# Reshaping a nanobody against BamE

The nanobody covers a surface of strands and adjoining loops on BamE, a bacterial outer membrane protein assembly factor. Hydrophobic side chains lie there among charged and polar ones.

Target: MRFTTLCLALSAFVLLACGPPSKHDILSKAETITTKSELEAELGSPSERSKLGPIETWTYQAKDGEVTFLITGDVVRLQATD

Starting nanobody: EVQLVESGGGLVQPGGSLTLSCAASGFTISDREMAWYRQAPGKKRELVAFIAYDGSTYYMDSVKGRFTISRDNAKNSVYLQMNSLRAEDTAVYYCAAIDYDTGAISWGQGTLVTVSS

Modelled complex:
Amino acid sequence: MRFTTLCLALSAFVLLACGPPSKHDILSKAETITTKSELEAELGSPSERSKLGPIETWTYQAKDGEVTFLITGDVVRLQATD
Amino acid sequence: EVQLVESGGGLVQPGGSLTLSCAASGFTISDREMAWYRQAPGKKRELVAFIAYDGSTYYMDSVKGRFTISRDNAKNSVYLQMNSLRAEDTAVYYCAAIDYDTGAISWGQGTLVTVSS
Repeated sequence: MRFTTLCLALSAFVLLACGPPSKHDILSKAETITTKSELEAELGSPSERSKLGPIETWTYQAKDGEVTFLITGDVVRLQATD
Repeated sequence: EVQLVESGGGLVQPGGSLTLSCAASGFTISDREMAWYRQAPGKKRELVAFIAYDGSTYYMDSVKGRFTISRDNAKNSVYLQMNSLRAEDTAVYYCAAIDYDTGAISWGQGTLVTVSS
């Protein structure tokens, strides 16, 4: 069983060792993104999400605040940064 | 030259009602998805109500049954009827127009609603 080798734990640590991204990093990655699936592929799952019928709001935590996207139909838009 | 101008905010007692208006210029609201957002002091701007391109309406849970979004295409205006107001509804309310083709969101300047006894 590969789980008995802690070498895989080093891979998980490497992914976490970068810390949370800045708002600037999130916005930079999002500049080329137009769809919901692209956003999730590039930034992963949001810290918070909500739905209002066909409208989704996805909030990503950053080290210097939050970035919130508005998603309508499948189109991603920047709603706010805090 | 898209412009949104909110009006109708003010001071109202708990349980009271207000109607917010949003007059649009530079575009035709019938071609847009329109929304009302609010921002309380020290809080994030949050989506309150949304009216889709096809006229379907959607509301955040805390305002369902109390708030109604509507549009009047002849006046190129969007409204938010707010009933049974609570202190927690105190915020600056913003009208937003969502350009589905460009992805841009246009914001108004906001109108303050204060619910206080």

Nothing here is measured: the structures are predictions, and every outcome is inferred from them. Numbering is sequential along each chain, with no antibody scheme. BamE residues are marked "target", and all others are the binder's.

At the start, framework Y37 and W107 meet target Q79, and K44 forms salt bridges with target E48 and E66. Framework L47 covers target L52 and I55, while F50 in CDR2 covers target I55 and T72. Each round alters the parent, the best design so far.

## Round 1

G103 in CDR3 only grazes target R77. What does G103N do?

It is predicted to be harmless, ranking about level, and the parent stays. N103 hydrogen-bonds to target R77, perhaps gaining no more than it costs to shed water.

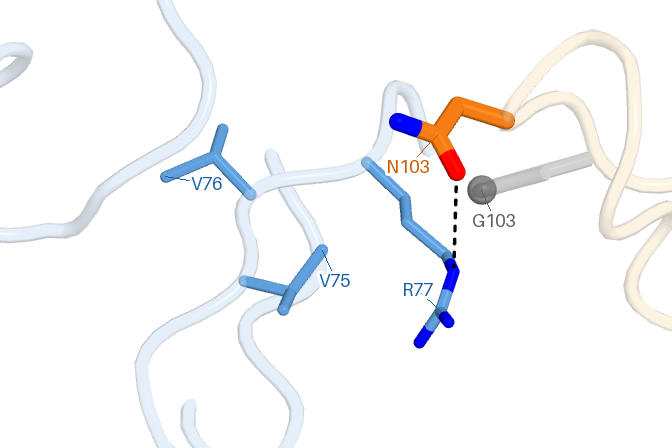
G103N, with the old residue gray, the new one orange, and target V75, V76 and R77 blue. Dashes in these pictures mark polar contacts in a single prediction; the description keeps to bonds found in a majority of the models.

## Round 2

Y58 in CDR2 lies against target L52, G53 and P54, while Y100 in CDR3 brushes target T72, G73, V75 and R77. How does Y58A+Y100S fare?

It ranks worse, and the binder cannot be placed reliably. Removing the ring that covers the target loop is a plausible cause, though either change could contribute.

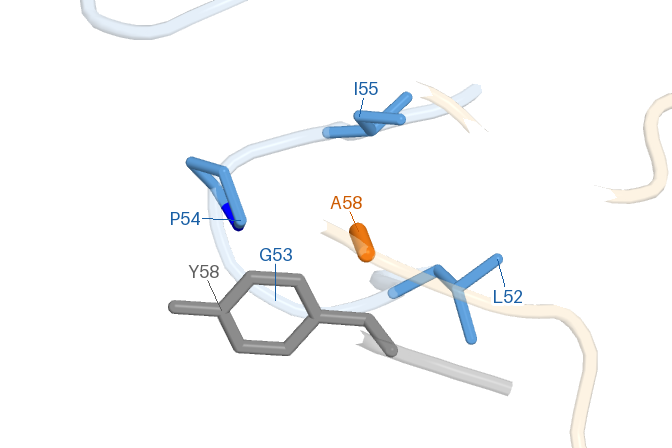
Y58A beside target L52, G53, P54 and I55.

## Round 3

I105 in CDR3 rests on target L70 and Q79. What follows from I105Y?

The change is predicted to impair binding. No dependable pose emerges, so it is only an inference that a long, rigid ring fits poorly where isoleucine sits.

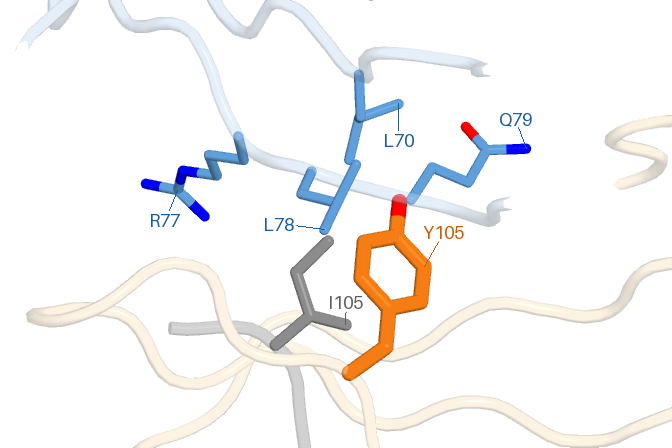
I105Y with target L70, R77, L78 and Q79.

## Round 4

Y100 lightly touches target T72, G73, V75 and R77. What happens when Y100F removes its hydroxyl?

The variant ranks about the same and is not kept. F100 settles against target I55 and T72, but Y37 loses its hydrogen bond and packing with target Q79. Gain and loss may cancel.

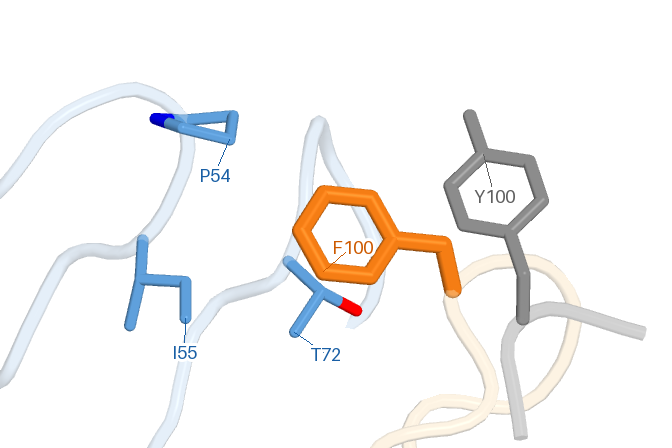
Y100F near target P54, I55 and T72, with the old binder laid onto the new pose.

## Round 5

Y58 covers target L52, G53 and P54, and its CDR2 neighbor Y59 skims target L52. Where does Y58F+Y59W rank?

It comes out behind in the prediction, with its placement uncertain. The missing hydroxyl at 58 or the added bulk at 59 could be responsible.

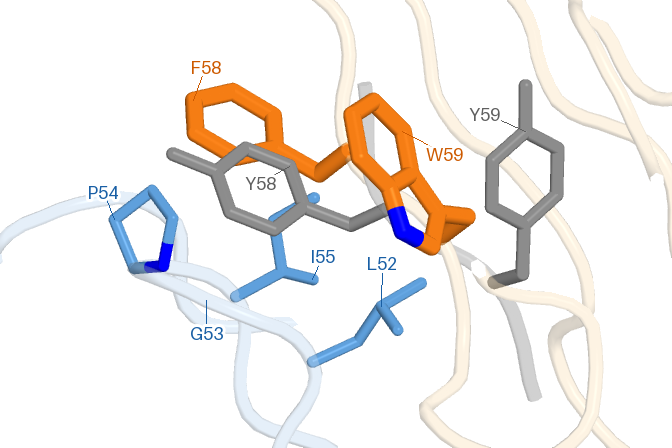
Y58F+Y59W with target L52, G53, P54 and I55.

## Round 6

G103 still makes only glancing contact with target R77. What is the effect of G103W?

It is predicted to be harmful and yields no trustworthy pose. Since asparagine is tolerated here, the likelier problem is the size of tryptophan rather than the loss of glycine.

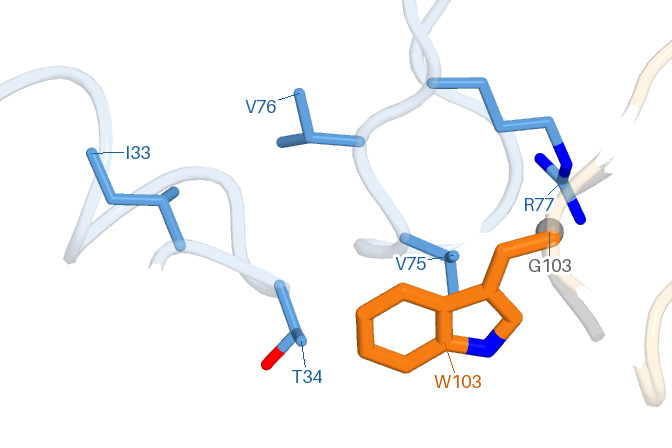
G103W laid onto the earlier design's pose, near target I33, T34, V75, V76 and R77.

## Round 7

Y58 sets its ring against target L52, G53 and P54. How does Y58L compare?

It ranks worse, and the model cannot settle where the binder sits. This isolated change suggests that hydrophobicity is not enough: a flat tyrosine may better match the target's glycine and proline.

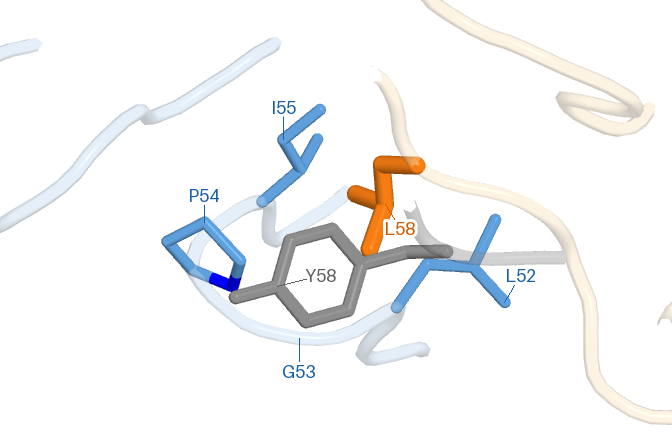
Y58L facing target L52, G53, P54 and I55.

## Round 8

I98 in CDR3 presses on target L70 and R77. What does I98M do?

It ranks far better and becomes the parent. M98 touches the same target residues, so the contacts alone do not explain the gain. Unbranched, flexible methionine may fit more closely against the leucine and the arginine's hydrocarbon stem.

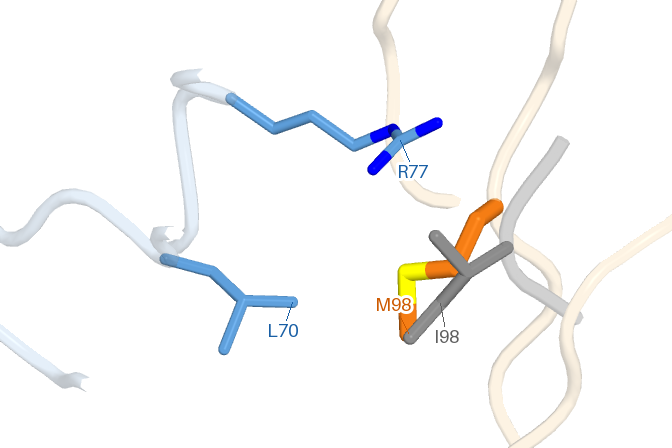
I98M with target L70 and R77.

## Round 9

In this parent's CDR3, Y100 has no consistent target contact and A104 grazes target R77. How does Y100D+A104R fare?

The pair is predicted to improve binding, and both changes are carried forward. D100 forms a salt bridge with target R77, which R104 only brushes. The charge pairing is the likely benefit, but neither change is tested alone.

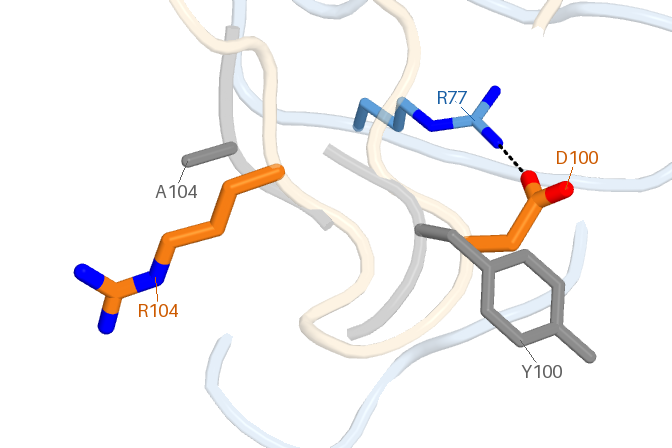
Y100D+A104R around target R77.

## Round 10

E33 in CDR1 just reaches target T72, and M98 lies on target L70 and R77. What comes of E33D+M98I?

It ranks worse. D33 still skims target T72, but I98 holds only target R77, and I105 loses the packing it has there in the parent. Together with round 8, this points toward the loss of methionine, although E33D may contribute.

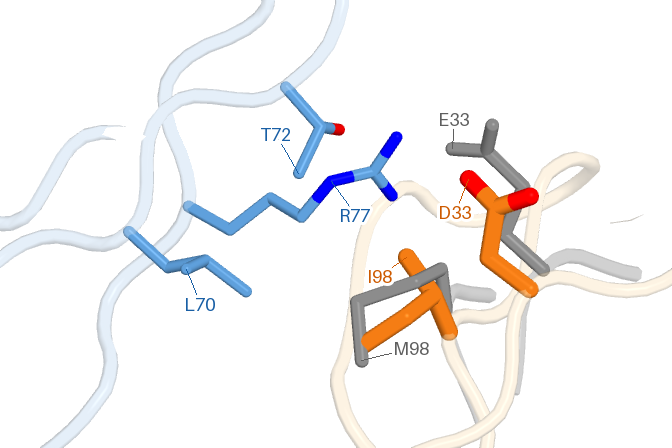
E33D+M98I with target L70, T72 and R77.

## Round 11

Y53 in CDR2 makes no lasting target contact, while M98 meets target L70 and R77. Where does Y53P+M98I land?

It comes out far behind in the prediction. The contacts do not explain this: P53 stays clear, I98 keeps both partners, E33 gains a hydrogen bond to target T72, and Y58 adds target I55. Isoleucine may fit less well, and proline may strain CDR2.

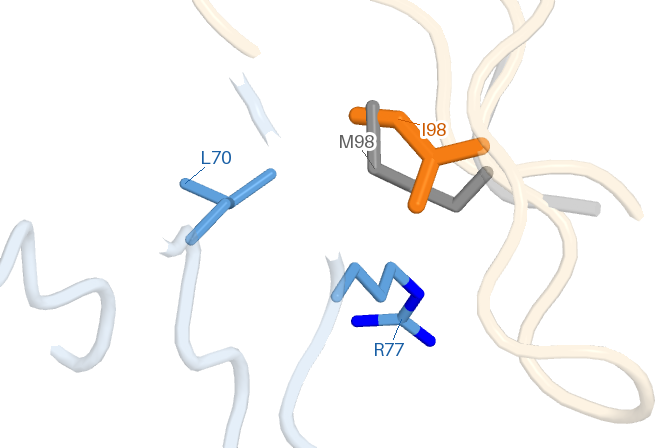
M98I beside target L70 and R77.

## Round 12

R104 has only marginal contact with target R77. What does R104W do?

It is predicted to be harmful. W104 is equally peripheral, and D99 gains a backbone hydrogen bond to target R77, so the contacts offer no explanation. A large hydrophobic ring may be poorly suited to a position with so little target to cover.

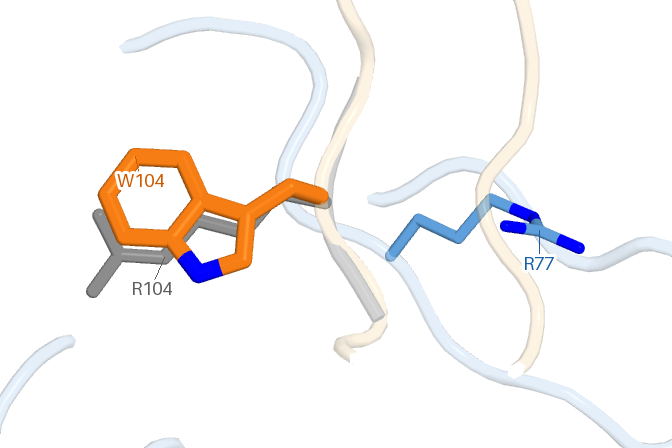
R104W near target R77.

## Round 13

D99 in CDR3 brushes target R77, and I105 sits against target L70, R77 and Q79. How does D99Q+I105W compare?

It ranks far worse, and the pose shifts. Q99 has no regular partner, and W105 lies on target R77 and L78. K44 gains packing with target E48 and W107 with target A80, but Y37 loses target Q79 and M98 loses target L70. As in round 3, a large ring at 105 may not fit, though D99Q could share the blame.

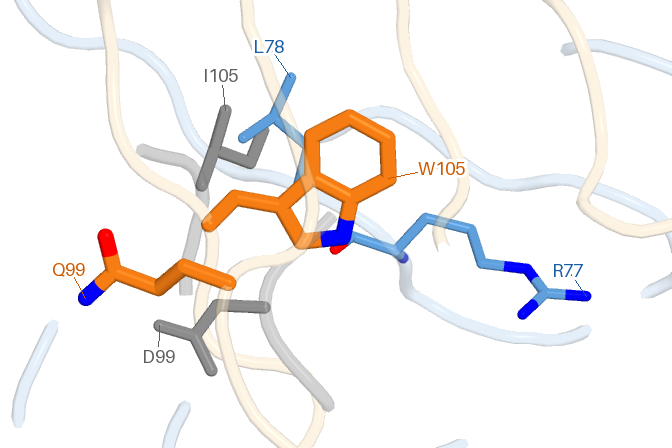
D99Q+I105W near target R77 and L78, with the old binder laid onto the new pose.

## Round 14

M98 spans target L70 and R77. What is the effect of M98T?

It is predicted to impair binding greatly. T98 retains target R77 but loses target L70, probably because short, branched, polar threonine cannot cover the leucine.

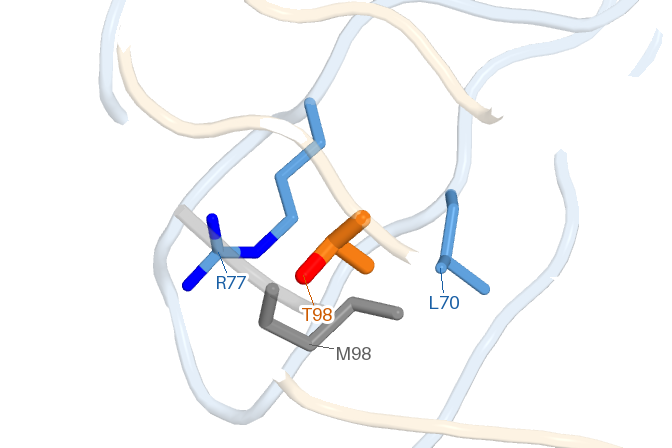
M98T with target L70 and R77.

## Round 15

G103 now grazes target V76 and R77. What does G103N do in this parent?

It is predicted to be helpful, and the variant becomes the parent. N103 nestles against target V75 instead of hydrogen-bonding to target R77 as in round 1. The intervening changes, possibly D100's pairing with that arginine, may position it differently.

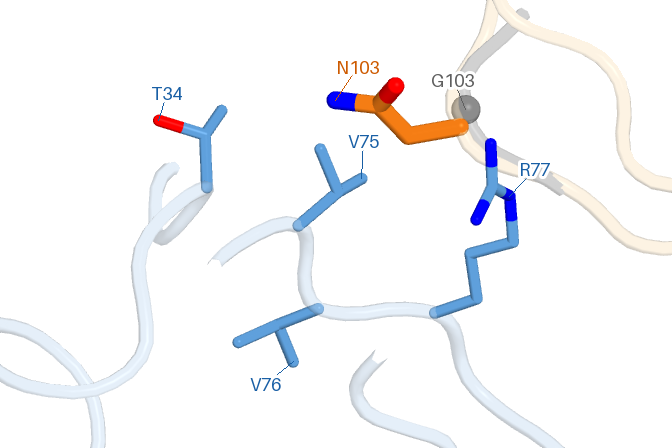
G103N with target T34, V75, V76 and R77.

## Round 16

Y58 still covers target L52, G53 and P54. How does Y58M fare?

It ranks far worse. M58 touches target L52, P54 and I55 but leaves target G53. As with leucine, a nonaromatic chain seems a poor substitute for tyrosine's broad face.

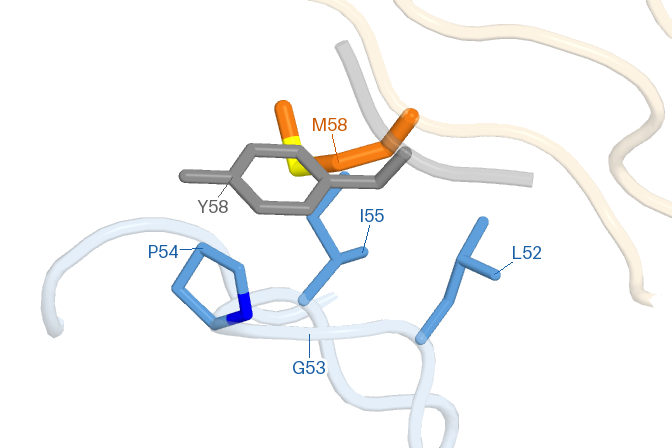
Y58M against target L52, G53, P54 and I55.

## Round 17

E33 skims target T72, and M98 rests on target L70 and R77. What follows from E33D+M98E?

It comes out far behind in the prediction, with no reliable placement. Although glutamate could in principle pair with target R77, burying its charge beside target L70 is probably costly. The share due to E33D remains unknown.

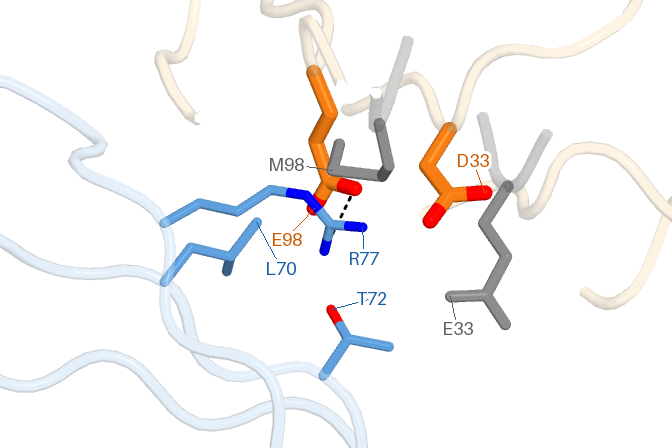
E33D+M98E near target L70, T72 and R77.

## What this surface wants

The best design is that of round 15, carrying I98M+Y100D+G103N+A104R. It ranks far better than the start, and its interface is predicted with moderate confidence.

Final nanobody: EVQLVESGGGLVQPGGSLTLSCAASGFTISDREMAWYRQAPGKKRELVAFIAYDGSTYYMDSVKGRFTISRDNAKNSVYLQMNSLRAEDTAVYYCAAMDDDTNRISWGQGTLVTVSS

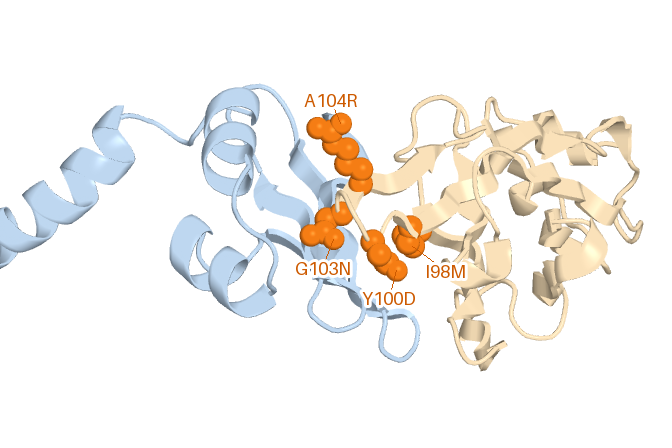
The final complex, with the target pale blue, the binder pale orange, and side chains that differ from the start as orange spheres.

The predictions favor nonaromatic hydrophobic side chains over target L70 and R77: methionine at 98, the clearest single gain, and isoleucine at 105. They also favor tyrosine at 58, against target L52, G53 and P54. D100, paired with target R77, is favored together with R104, and in that setting so is N103 against target V75.

The rest of the modelled interface is never varied: Y37 and W107 on target Q79, K44 on target E48 and E66, and L47 and F50 around target I55.

The predictions disfavor branched or charged replacements at 98, aliphatic replacements at 58, and large aromatic rings at 103, 104 or 105.